User: The target is the DUF3168 domain-containing protein from Paenibacillus, and the binder is an antibody Fv. Every effect on binding discussed here, like every structure, is a reasonable estimate from computer modelling, not a laboratory measurement.
Target sequence: MFIDLKTDIRQALLNNAALFSLLEGPHVYPLVSPDASLKTYITFQEITNFDNNFASDKALSSEIHFHFDIWTPYNTGPIATEVDRTMEEQKFFRASAQDGYDSTSQSFRKILRYKTIKLGG
Starting heavy and light chains: VH: EVQLVQSGRGLVRPGGSLRLSCAASGFTFSSHAMSWVRQGPGMGLEWVSTIYRIPTLIYYVDSVKGRFTISRDNSKDTLFLHMTSLRAEDTAVYYCAKNEIYEDGYITSDSWGQGTLVTVSS VL: DIVMTQSPSTLSASVGDRVTITCRASQSIYNYLAWYQQKPGKAPKLLMYKASTLHTGVPSRFSGSGSGTEFTLTISSLQTDDFATYYCQKLVPPPYTFGPGTKVEIK

Predicted structure:
């Protein structure tokens, strides 16, 4: 059975009051921002979701990886801190972090990847 | 059909404890967030707590933090609210509710239990 | 925390009247608002979400509008089944606070 937790993870980010304030609204979107004029926002995607433990043909656990892009013409650091805090509270751990800059949008980009330890039991 | 069947009424003294239960059927329980909402005598609705599918993703109204614990048992399709250090102002009808979480981040309470009256009095 | 208010607290109306109920938030909640109907002794029922999207099975005489800090629920032609208390609820961030309610009574 495939388990899609994207909506729960999005909700966890939207429910972080400090993050909501930094984004100046509910600006966490799957894959791409729906508003081209938006300057500070997060996009995310699930990049892997597979079962990796089995007993008698049934999955015992699933490993899920999330990829976040933080976009802002300002400082990505405070936003990244709150994303990290939110994900750590949900028992995800950061697999990688990477900085970037996109000259077309004139925005800084921070890439964060997280993975689960166990979700299926 | 969706059904949420709640435990019976409780009468408890201040400082006491009580555990409410909400048995679910007619939907895949483990695929939904769940909430508790209460309503005091002659009062409006007050959101109490929400538990998501991710088991550490739990929220409470400030007035119950540290006193109430929401939990779920997905193997028994049952939602719980464990209440401790009860106060007179906790007197209310407690509803459990099934939540829908939409891709846009909306969470709604689209199915409700019958309510459980909890009375906290000397 | 974001405070939710509703006006009026009570309104009296007759069958066939157009009824408008207002919900206000102390800070912008965008369109993250739901409306519920509750009759005495019953659990609430979801009417709409996203400020204006009707829940399945809700009659078309109900409509919602607004965004940001001010929202309205409108009943275009009040029916006997519509005498109830109506609550708005903010849906982000927690707490998921309800408004204090608007009671619609028979005139």
């Amino acid at each position: 059975m495939f388990i899609d937790l994207k909506t729960d993870i999005r909700q966890a980010l939207l429910n972080n009051a400090a993050l909501f304030s930094l984004l100046e609204g509910p600006h966490v979107y799957p894959l791409v921002s729906p508003d081209a004029s938006l300057k500070t926002y997060i996009t995310f995607q699930e990049i892997t979701n597979f079962d990796n433990n089995f007993a008698s043909d049934k999955a015992l656990s699933s490993e899920i990886h999330f990829h976040f892009d933080i976009w802002t013409p300002y400082n990505t650091g405070p936003i990244a801190t709150e994303v990290d805090r939110t994900m750590e509270e949900q028992k995800f751990f950061r697999a990688s972090a990477q900085d970037g800059y996109d000259s077309t949008s004139q925005s800084f980009r921070k890439i964060l990847r997280y993975k689960t330890i166990k979700l299926g039991g | 059909e969706v059904q949420l069947v709640q435990s019976g009424r409780g009468l408890v003294r201040p400082g006491g404890s009580l555990r409410l239960s909400c048995a679910a059927s007619g939907f895949t329980f483990s695929s939904h967030a769940m909430s508790w909402v209460r309503q005091g005598p002659g009062m409006g609705l007050e959101w109490v707590s929400t538990i998501y599918r991710i088991p550490t993703l739990i929220y409470y109204v400030d007035s119950v933090k540290g006193r109430f614990t929401i939990s779920r048992d997905n193997s028994k399709d049952t939602l719980f609210l464990h209440m401790t250090s009860l106060r007179a102002e906790d007197t209310a009808v407690y509803y459990c509710a099934k939540n829908e979480i939409y891709e846009d981040g909306y969470i709604t309470s689209d199915s409700w239990g019958q309510g459980t009256l909890v009375t906290v009095s000397s | 925390d974001i405070v939710m208010t509703q006006s009026p607290s009570t309104l009296s109306a007759s069958v066939g009247d157009r009824v408008t109920i207002t919900c206000r938030a102390s800070q912008s909640i965008y369109n993250y608002l739901a409306w519920y109907q509750q009759k005495p002794g019953k659990a609430p029922k979801l009417l709409m979400y996203k400020a204006s999207t009707l829940h399945t099975g809700v009659p078309s005489r109900f409509s919602g509008s607004g965004s940001g800090t001010e929202f309205t629920l409108t009943i275009s032609s009040l029916q006997t089944d519509d005498f109830a208390t109506y609550y708005c609820q903010k849906l982000v961030p927690p707490p998921y606070t309800f408004g204090p309610g608007t009671k619609v009574e028979i005139k």
Residues are numbered sequentially along each chain. The first design carries the heavy-chain mutation G105Y, in CDR-H3. How does it fare?

Reply: It is predicted to be tolerated, with binding about the same as the starting design, so the start remains the baseline. Heavy-chain G105 sits near target R10, Q11 and L14 but makes only marginal contact with them, and Y105 does no more. The large aromatic ring adds bulk without finding a real partner, which probably explains the flat result.

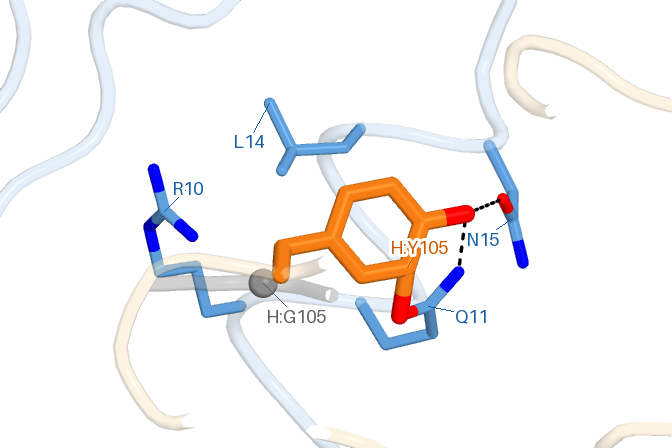
Heavy-chain G105Y, with the old side chain in gray, the new one in orange, and target R10, Q11, L14 and N15 in blue. In every panel, a dashed line is a polar contact in that particular model; the description keeps to bonds found in a majority of the models.

User: The next design has the light-chain mutation P94L, in CDR-L3. What changes?

Reply: Predicted affinity increases by a large margin, and P94L joins the baseline. Light-chain P94 rests against target N15. L94 keeps that contact and adds a hydrogen bond between its own backbone and the backbone of N15. Proline lacks the backbone N–H that other residues have, so relieving that limit is a likely part of the gain. Elsewhere, heavy-chain T56 now bonds to the backbone of target Q90, heavy-chain I101 reaches Q11, and light-chain Y30 trades its contact with F20 for a hydrogen bond to H27.

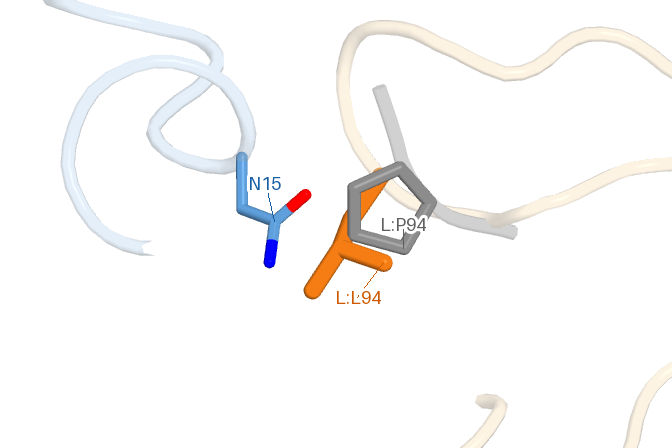
Light-chain P94L beside target N15.

User: Now light-chain V92M, also in CDR-L3. Valine and methionine are both hydrophobic, so does the swap matter?

Reply: It is predicted to be severely damaging, and the baseline keeps V92. Light-chain V92 nestles against target L14 and F20. M92 still meets both and touches N15 as well, so its own contacts do not explain the drop. The trouble shows up nearby: light-chain L94 loses its backbone pairing with N15, and Y30 loses its contacts with H27, though it regains F20. Heavy-chain D104 also gains a backbone hydrogen bond to R10, which evidently does not compensate. One inference is that the longer methionine side chain disturbs how this loop settles.

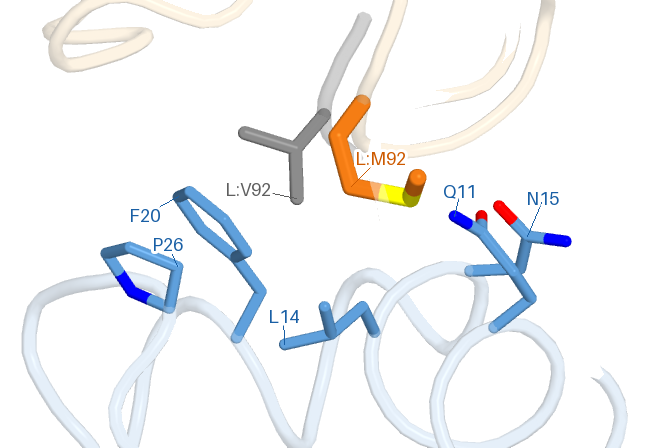
Light-chain V92M near target Q11, L14, N15, F20 and P26.

User: The following design turns to CDR-H3 with heavy-chain E103W. What does the model expect?

Reply: E103W is expected to reduce affinity, so E103 stays in the baseline. The backbone of heavy-chain E103 hydrogen-bonds to target R10. W103 gives that up and comes only loosely near T7. Neighbouring D104 picks up a backbone hydrogen bond to R10, but heavy-chain I101 loses its contact with Q11. Tryptophan also removes a negative charge close to the positively charged R10, which may contribute to the loss.

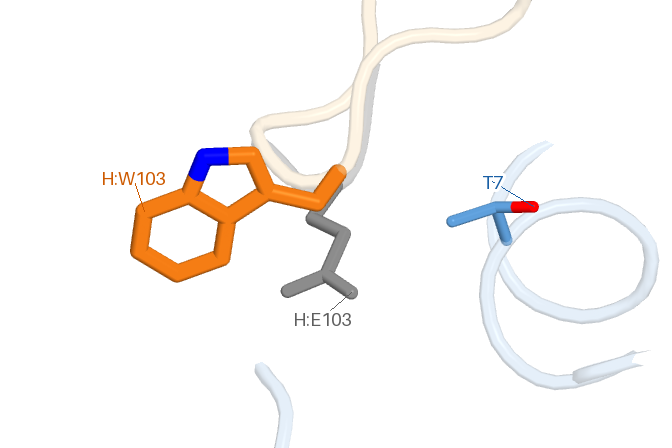
Heavy-chain E103W beside target T7.

User: Next come two light-chain CDR-L3 mutations together, V92I + L94Y. Where does that leave the interface?

Reply: Roughly where it was: the pair is predicted to be neutral, and the baseline does not change. I92 meets target L14 and F20 just as V92 does. Y94 still lies against N15 and hydrogen-bonds to it through its own backbone, although the partner is no longer N15's backbone. Further away, heavy-chain Y52 swaps a hydrogen bond to N15 for one to Q11, light-chain Y30 regains F20, and the bonds from heavy-chain T56 to Q90 and from E103 to R10 disappear. Isoleucine is close to valine in shape and greasiness, which likely helps position 92 accept it.

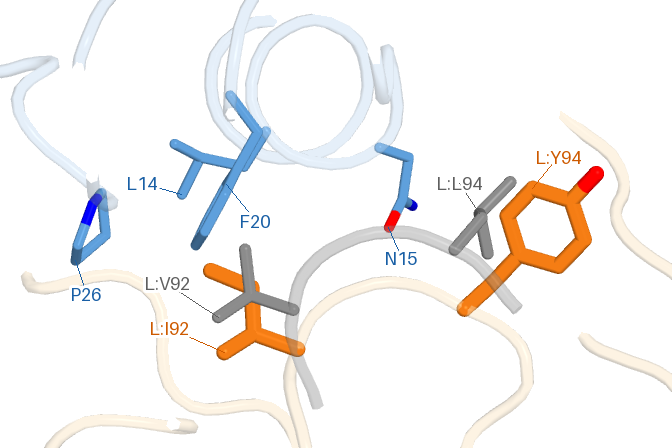
Light-chain V92I + L94Y with target L14, N15, F20 and P26.

User: The next design combines heavy-chain E103Y with light-chain P93G, one in CDR-H3 and the other in CDR-L3. How does it score against the baseline?

Reply: The modelled interface deteriorates, and neither mutation is kept. Heavy-chain Y103 gives up the backbone hydrogen bond to target R10 and leans on K6 and P30 instead. Light-chain P93 sits against A17 and F20, whereas G93 only skirts L14 and N15. Heavy-chain Y52 also loses its hydrogen bond to N15, I101 its contact with Q11, and light-chain Y30 its bond to H27; D104 gains a backbone bond to R10 and Y30 regains F20. Glycine has no side chain with which to cover A17 and F20, a plausible cost, but the two mutations cannot be separated here.

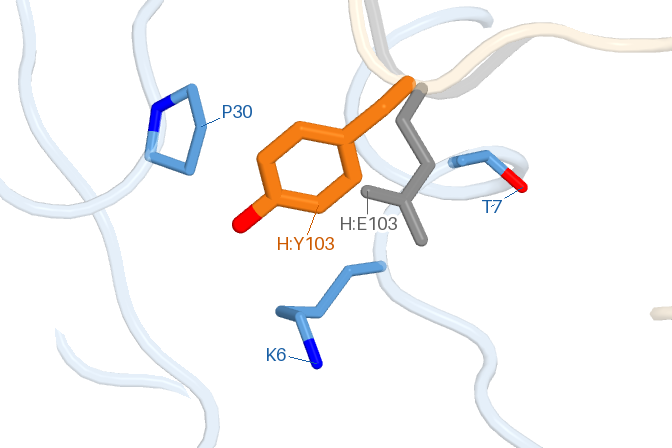
Heavy-chain E103Y near target K6, T7 and P30.

User: Then heavy-chain R53E, in CDR-H2, which swaps a positive side chain for a negative one. What is the effect?

Reply: It is predicted to diminish binding drastically, so R53 remains. Heavy-chain R53 forms a salt bridge with target D8, and its side chain also hydrogen-bonds to T7 and to the backbone of D4. Its own backbone bonds to D8. E53 keeps none of this and places a negative charge close to the negative D8, so repulsion is the probable cause. The damage spreads along the loop: Y52 loses D8, while I54 loses I9 and its backbone bond to D8.

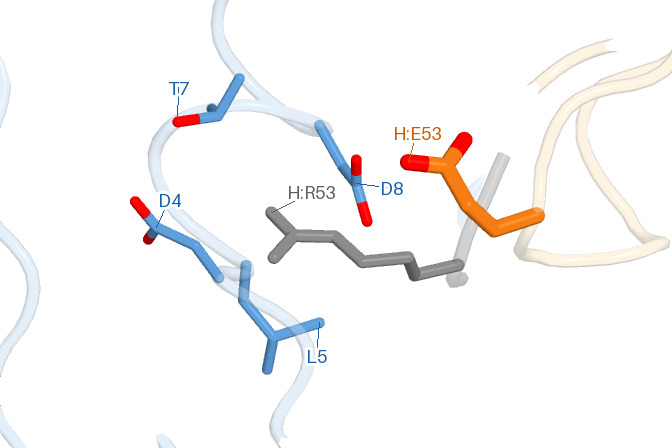
Heavy-chain R53E facing target D4, L5, T7 and D8.

User: Position 53 changes again in the next design, heavy-chain R53K, paired with light-chain Y30H in CDR-L1. And this time?

Reply: The pair is predicted to be advantageous, and both mutations enter the baseline. Heavy-chain K53 retains the hydrogen bonds to target T7 and the backbone of D4, the backbone bond to D8 and the contact with D8, though the salt bridge is no longer seen. Light-chain H30 still touches G25 and P26 but drops Y30's hydrogen bond to the backbone of E24 and its contacts with H27. Lysine keeps a positive charge near D8, which probably helps it stand in for arginine. The contacts do not show why the pair does better than merely hold level, or which mutation is responsible.

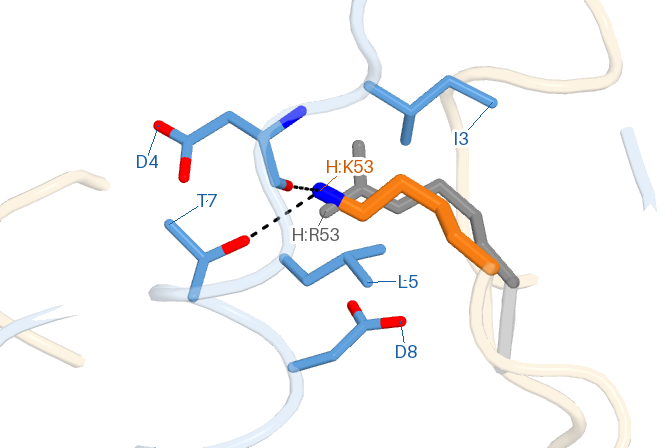
Heavy-chain R53K with target I3, D4, L5, T7 and D8.

User: On that new baseline, consider heavy-chain Y52I + light-chain I29V, in CDR-H2 and CDR-L1. What happens?

Reply: Predicted affinity decreases sharply, and the baseline stands. Heavy-chain Y52 touches target D8 and Q11 and hydrogen-bonds to N15; I52 keeps only D8. Next to it, K53 loses its bonds to T7, to D4's backbone and to D8. Light-chain position 29 lies at the margin near F20 with either residue. Isoleucine has no polar group to replace tyrosine's hydrogen bond, a likely factor, although the design does not test Y52I alone.

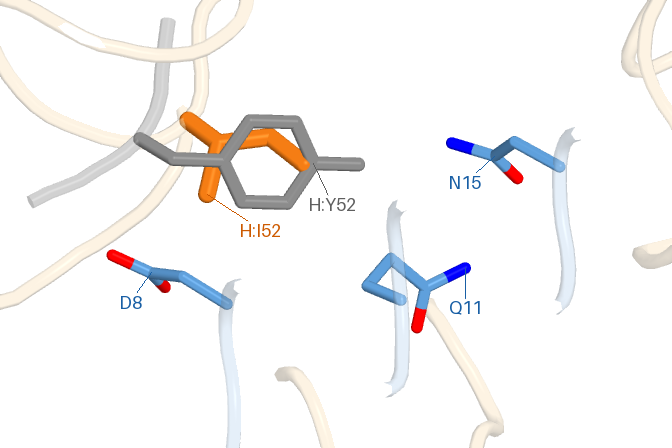
Heavy-chain Y52I beside target D8, Q11 and N15.

User: The next pair is all heavy-chain: L57Y in CDR-H2 and I101H in CDR-H3. Do these more polar side chains suit the site?

Reply: The model says they do not: the pair is predicted to be highly damaging and is dropped. Heavy-chain L57 lies against target D8, A12 and Q90, with a backbone hydrogen bond to Q90. Y57 forms side-chain hydrogen bonds around E89 and Q90 but leaves D8 and A12. H101 bonds to Q11 yet gives up I101's contacts with T7 and Q11. Y52 also loses D8, and K53 its bonds to T7 and D4, while D104 gains one to R10. Tyrosine may simply be too large for leucine's place beside A12. New hydrogen bonds do not guarantee a better interface.

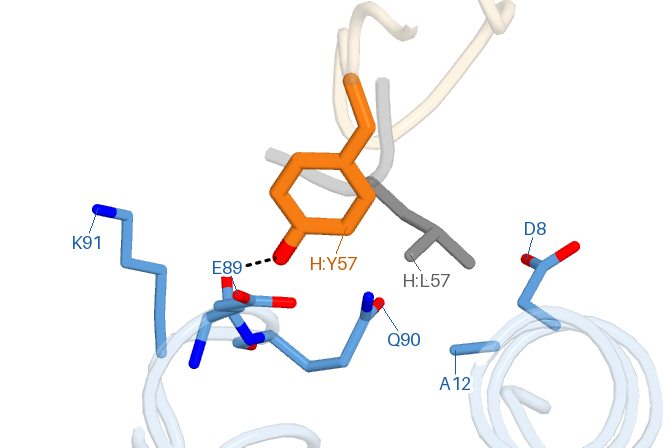
Heavy-chain L57Y near target D8, A12, E89, Q90 and K91.

User: Back in light-chain CDR-L3, the next design has L94V + Y96H. How does it compare?

Reply: It is expected to enhance affinity, and both mutations are carried forward. Light-chain V94 preserves L94's contact with target N15 and the backbone-to-backbone hydrogen bond. H96 keeps Y96's hydrogen bond to N15 but no longer rests against it. Both new side chains are smaller and still satisfy N15, which may ease the fit, but the listed contacts do not account for the gain or assign it to either mutation.

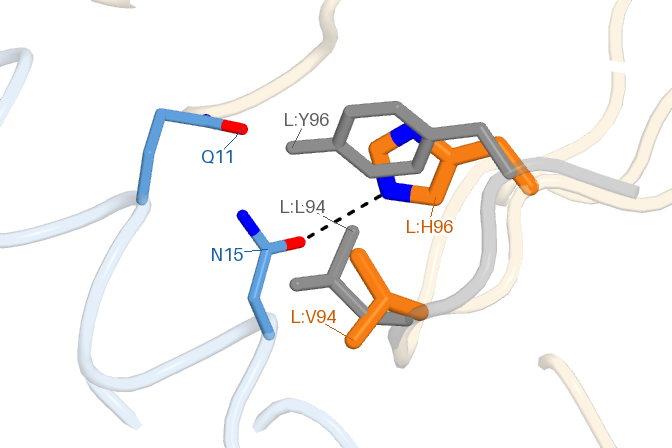
Light-chain L94V + Y96H around target Q11 and N15.

User: Now a single change at the same loop position, light-chain V94P. What is the prediction?

Reply: Binding is predicted to fall steeply, so V94 stays. P94 still touches target N15, but the backbone pairing is gone. Light-chain H96 loses its hydrogen bond to N15 too, and on the heavy chain I101 loses its contact with Q11 and G105 its backbone bond to Q11. Proline's missing backbone N–H again offers a sensible explanation.

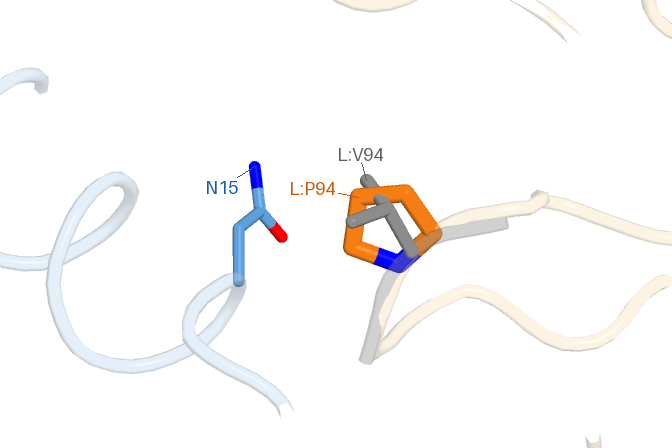
Light-chain V94P beside target N15.

User: Next is heavy-chain E103Q with light-chain P93N. Is this milder pair accepted?

Reply: No, it is expected to reduce affinity, and the baseline is unchanged. Heavy-chain Q103 keeps the backbone hydrogen bond to target R10. Light-chain N93 still meets A17 and F20 and gains a backbone-to-backbone bond with L14, but loses P93's contact with N15. Glutamine lacks glutamate's negative charge, which may matter near R10; the pairing leaves the share of each mutation open.

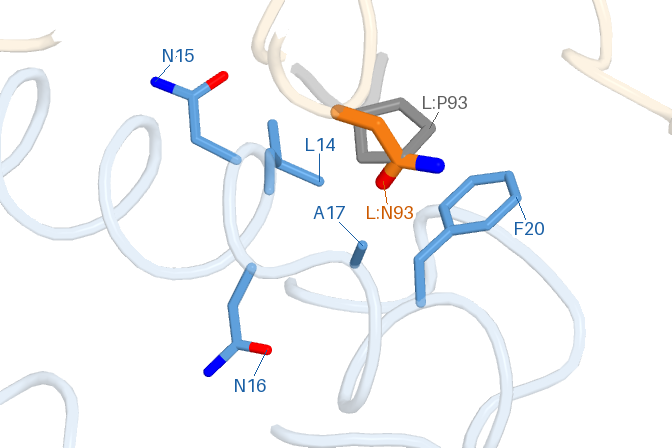
Light-chain P93N with target L14, N15, N16, A17 and F20.

User: The following design puts in two arginines, heavy-chain L57R in CDR-H2 and light-chain V92R in CDR-L3. Can the site take them?

Reply: The pair is predicted to be severely damaging and is not adopted. Heavy-chain L57 contacts target D8, A12 and Q90 and has a backbone bond to Q90; light-chain V92 sits against F20. The model cannot settle either arginine in a dependable position, so no replacement contacts can be described. Long, charged side chains are probably poor substitutes for greasy ones beside A12 and F20.

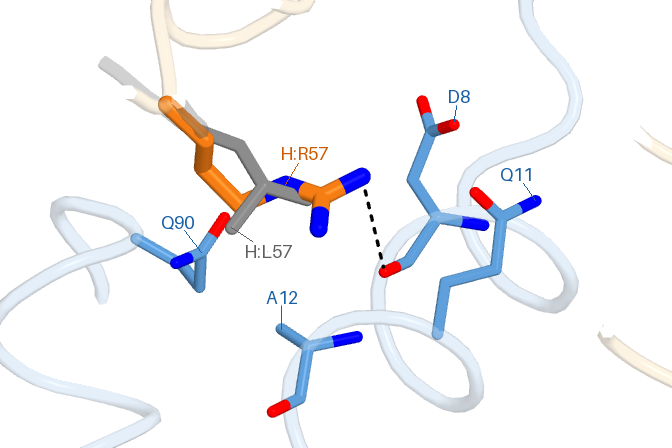
Heavy-chain L57R near target D8, Q11, A12 and Q90.

User: Next, heavy-chain I101L in CDR-H3 and light-chain Y32K in CDR-L1. What do they do?

Reply: Together they are predicted to weaken binding, and the baseline holds. Heavy-chain I101 touches target Q11, while L101 shifts to T7. Light-chain K32 stays against P26 as Y32 does, but without an aromatic ring to offer it, a possible loss. Light-chain H96 also drops its hydrogen bond to N15. The two mutations are not tested apart.

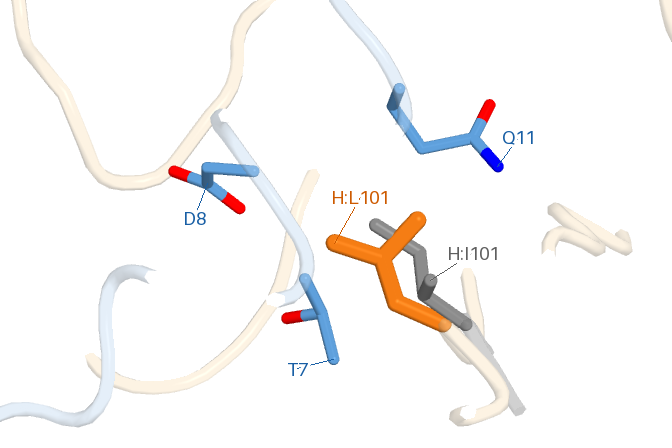
Heavy-chain I101L with target T7, D8 and Q11.

User: And light-chain H30Y + V94L, which restores earlier residues in CDR-L1 and CDR-L3?

Reply: This pair is predicted to be tolerated, level with the baseline, which therefore keeps H30 and V94. Light-chain H30 touches only target P26. Y30 adds G25 and H27, with hydrogen bonds to H27 and the backbone of E24. L94 keeps everything V94 does with N15. The extra contacts bring no predicted gain, perhaps because this edge of the interface contributes little.

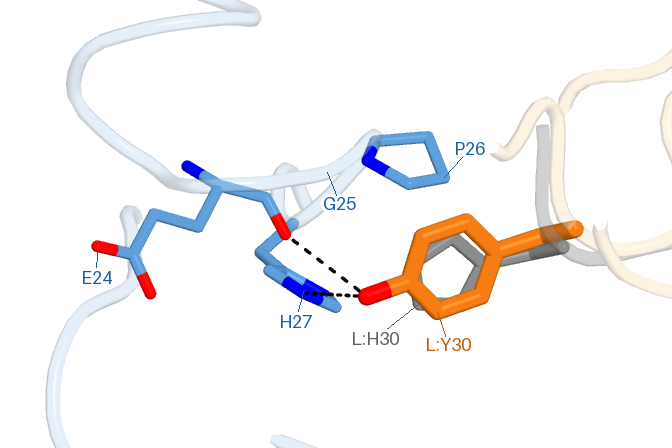
Light-chain H30Y near target E24, G25, P26 and H27.

User: Which design is best overall, and how does it differ from the start?

Reply: The best is the design that introduces light-chain L94V + Y96H on top of the earlier gains. It differs from the start by heavy-chain R53K and light-chain Y30H, P94V and Y96H, and its predicted affinity is much higher.
Final heavy and light chains: VH: EVQLVQSGRGLVRPGGSLRLSCAASGFTFSSHAMSWVRQGPGMGLEWVSTIYKIPTLIYYVDSVKGRFTISRDNSKDTLFLHMTSLRAEDTAVYYCAKNEIYEDGYITSDSWGQGTLVTVSS VL: DIVMTQSPSTLSASVGDRVTITCRASQSIHNYLAWYQQKPGKAPKLLMYKASTLHTGVPSRFSGSGSGTEFTLTISSLQTDDFATYYCQKLVPVPHTFGPGTKVEIK

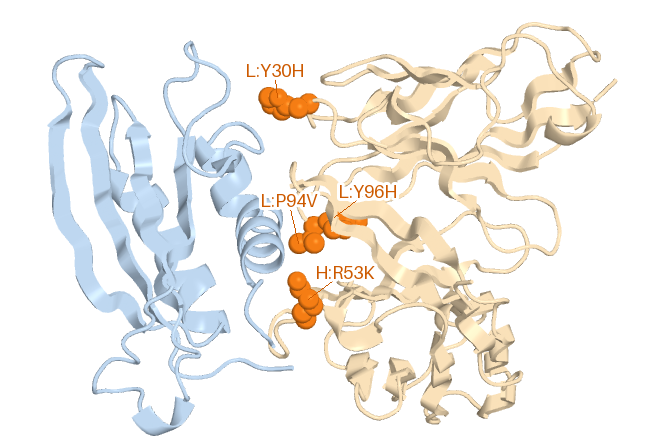
The whole final complex, with the target in pale blue, the binder in pale orange, and the side chains that differ from the start as orange spheres.

User: So what does this target want from a binder?

Reply: The predictions favor a heavy-chain CDR-H2 and a light-chain CDR-L3 that grip the target helix around D8 to N15. At heavy-chain 53 they favor a positive side chain, lysine or arginine, facing D8; glutamate is strongly disfavored. Y52 looks worth keeping for its contacts with Q11 and N15, and L57 for its greasy fit beside A12, though their replacements are tested only in pairs.

In the light chain, position 94 should leave its backbone free to bond with N15: leucine and valine both serve, tyrosine is tolerated in a pair, and proline is costly. Position 92 favors a compact, branched, greasy residue; valine works, isoleucine is tolerated in a pair, and methionine is harmful. Histidine at 96 appears in the best design, but its own effect is not isolated.

E103 in the heavy chain is best left alone, since tryptophan alone and tyrosine or glutamine in pairs all accompany losses. Light-chain P93 and Y32 and heavy-chain I101 also look safer unchanged, with the same doubt about pairs. Heavy-chain 105 and light-chain 30 seem more permissive. Above all, the predictions favor protecting the N15 backbone bond and the positive charge near D8 over simply adding contacts.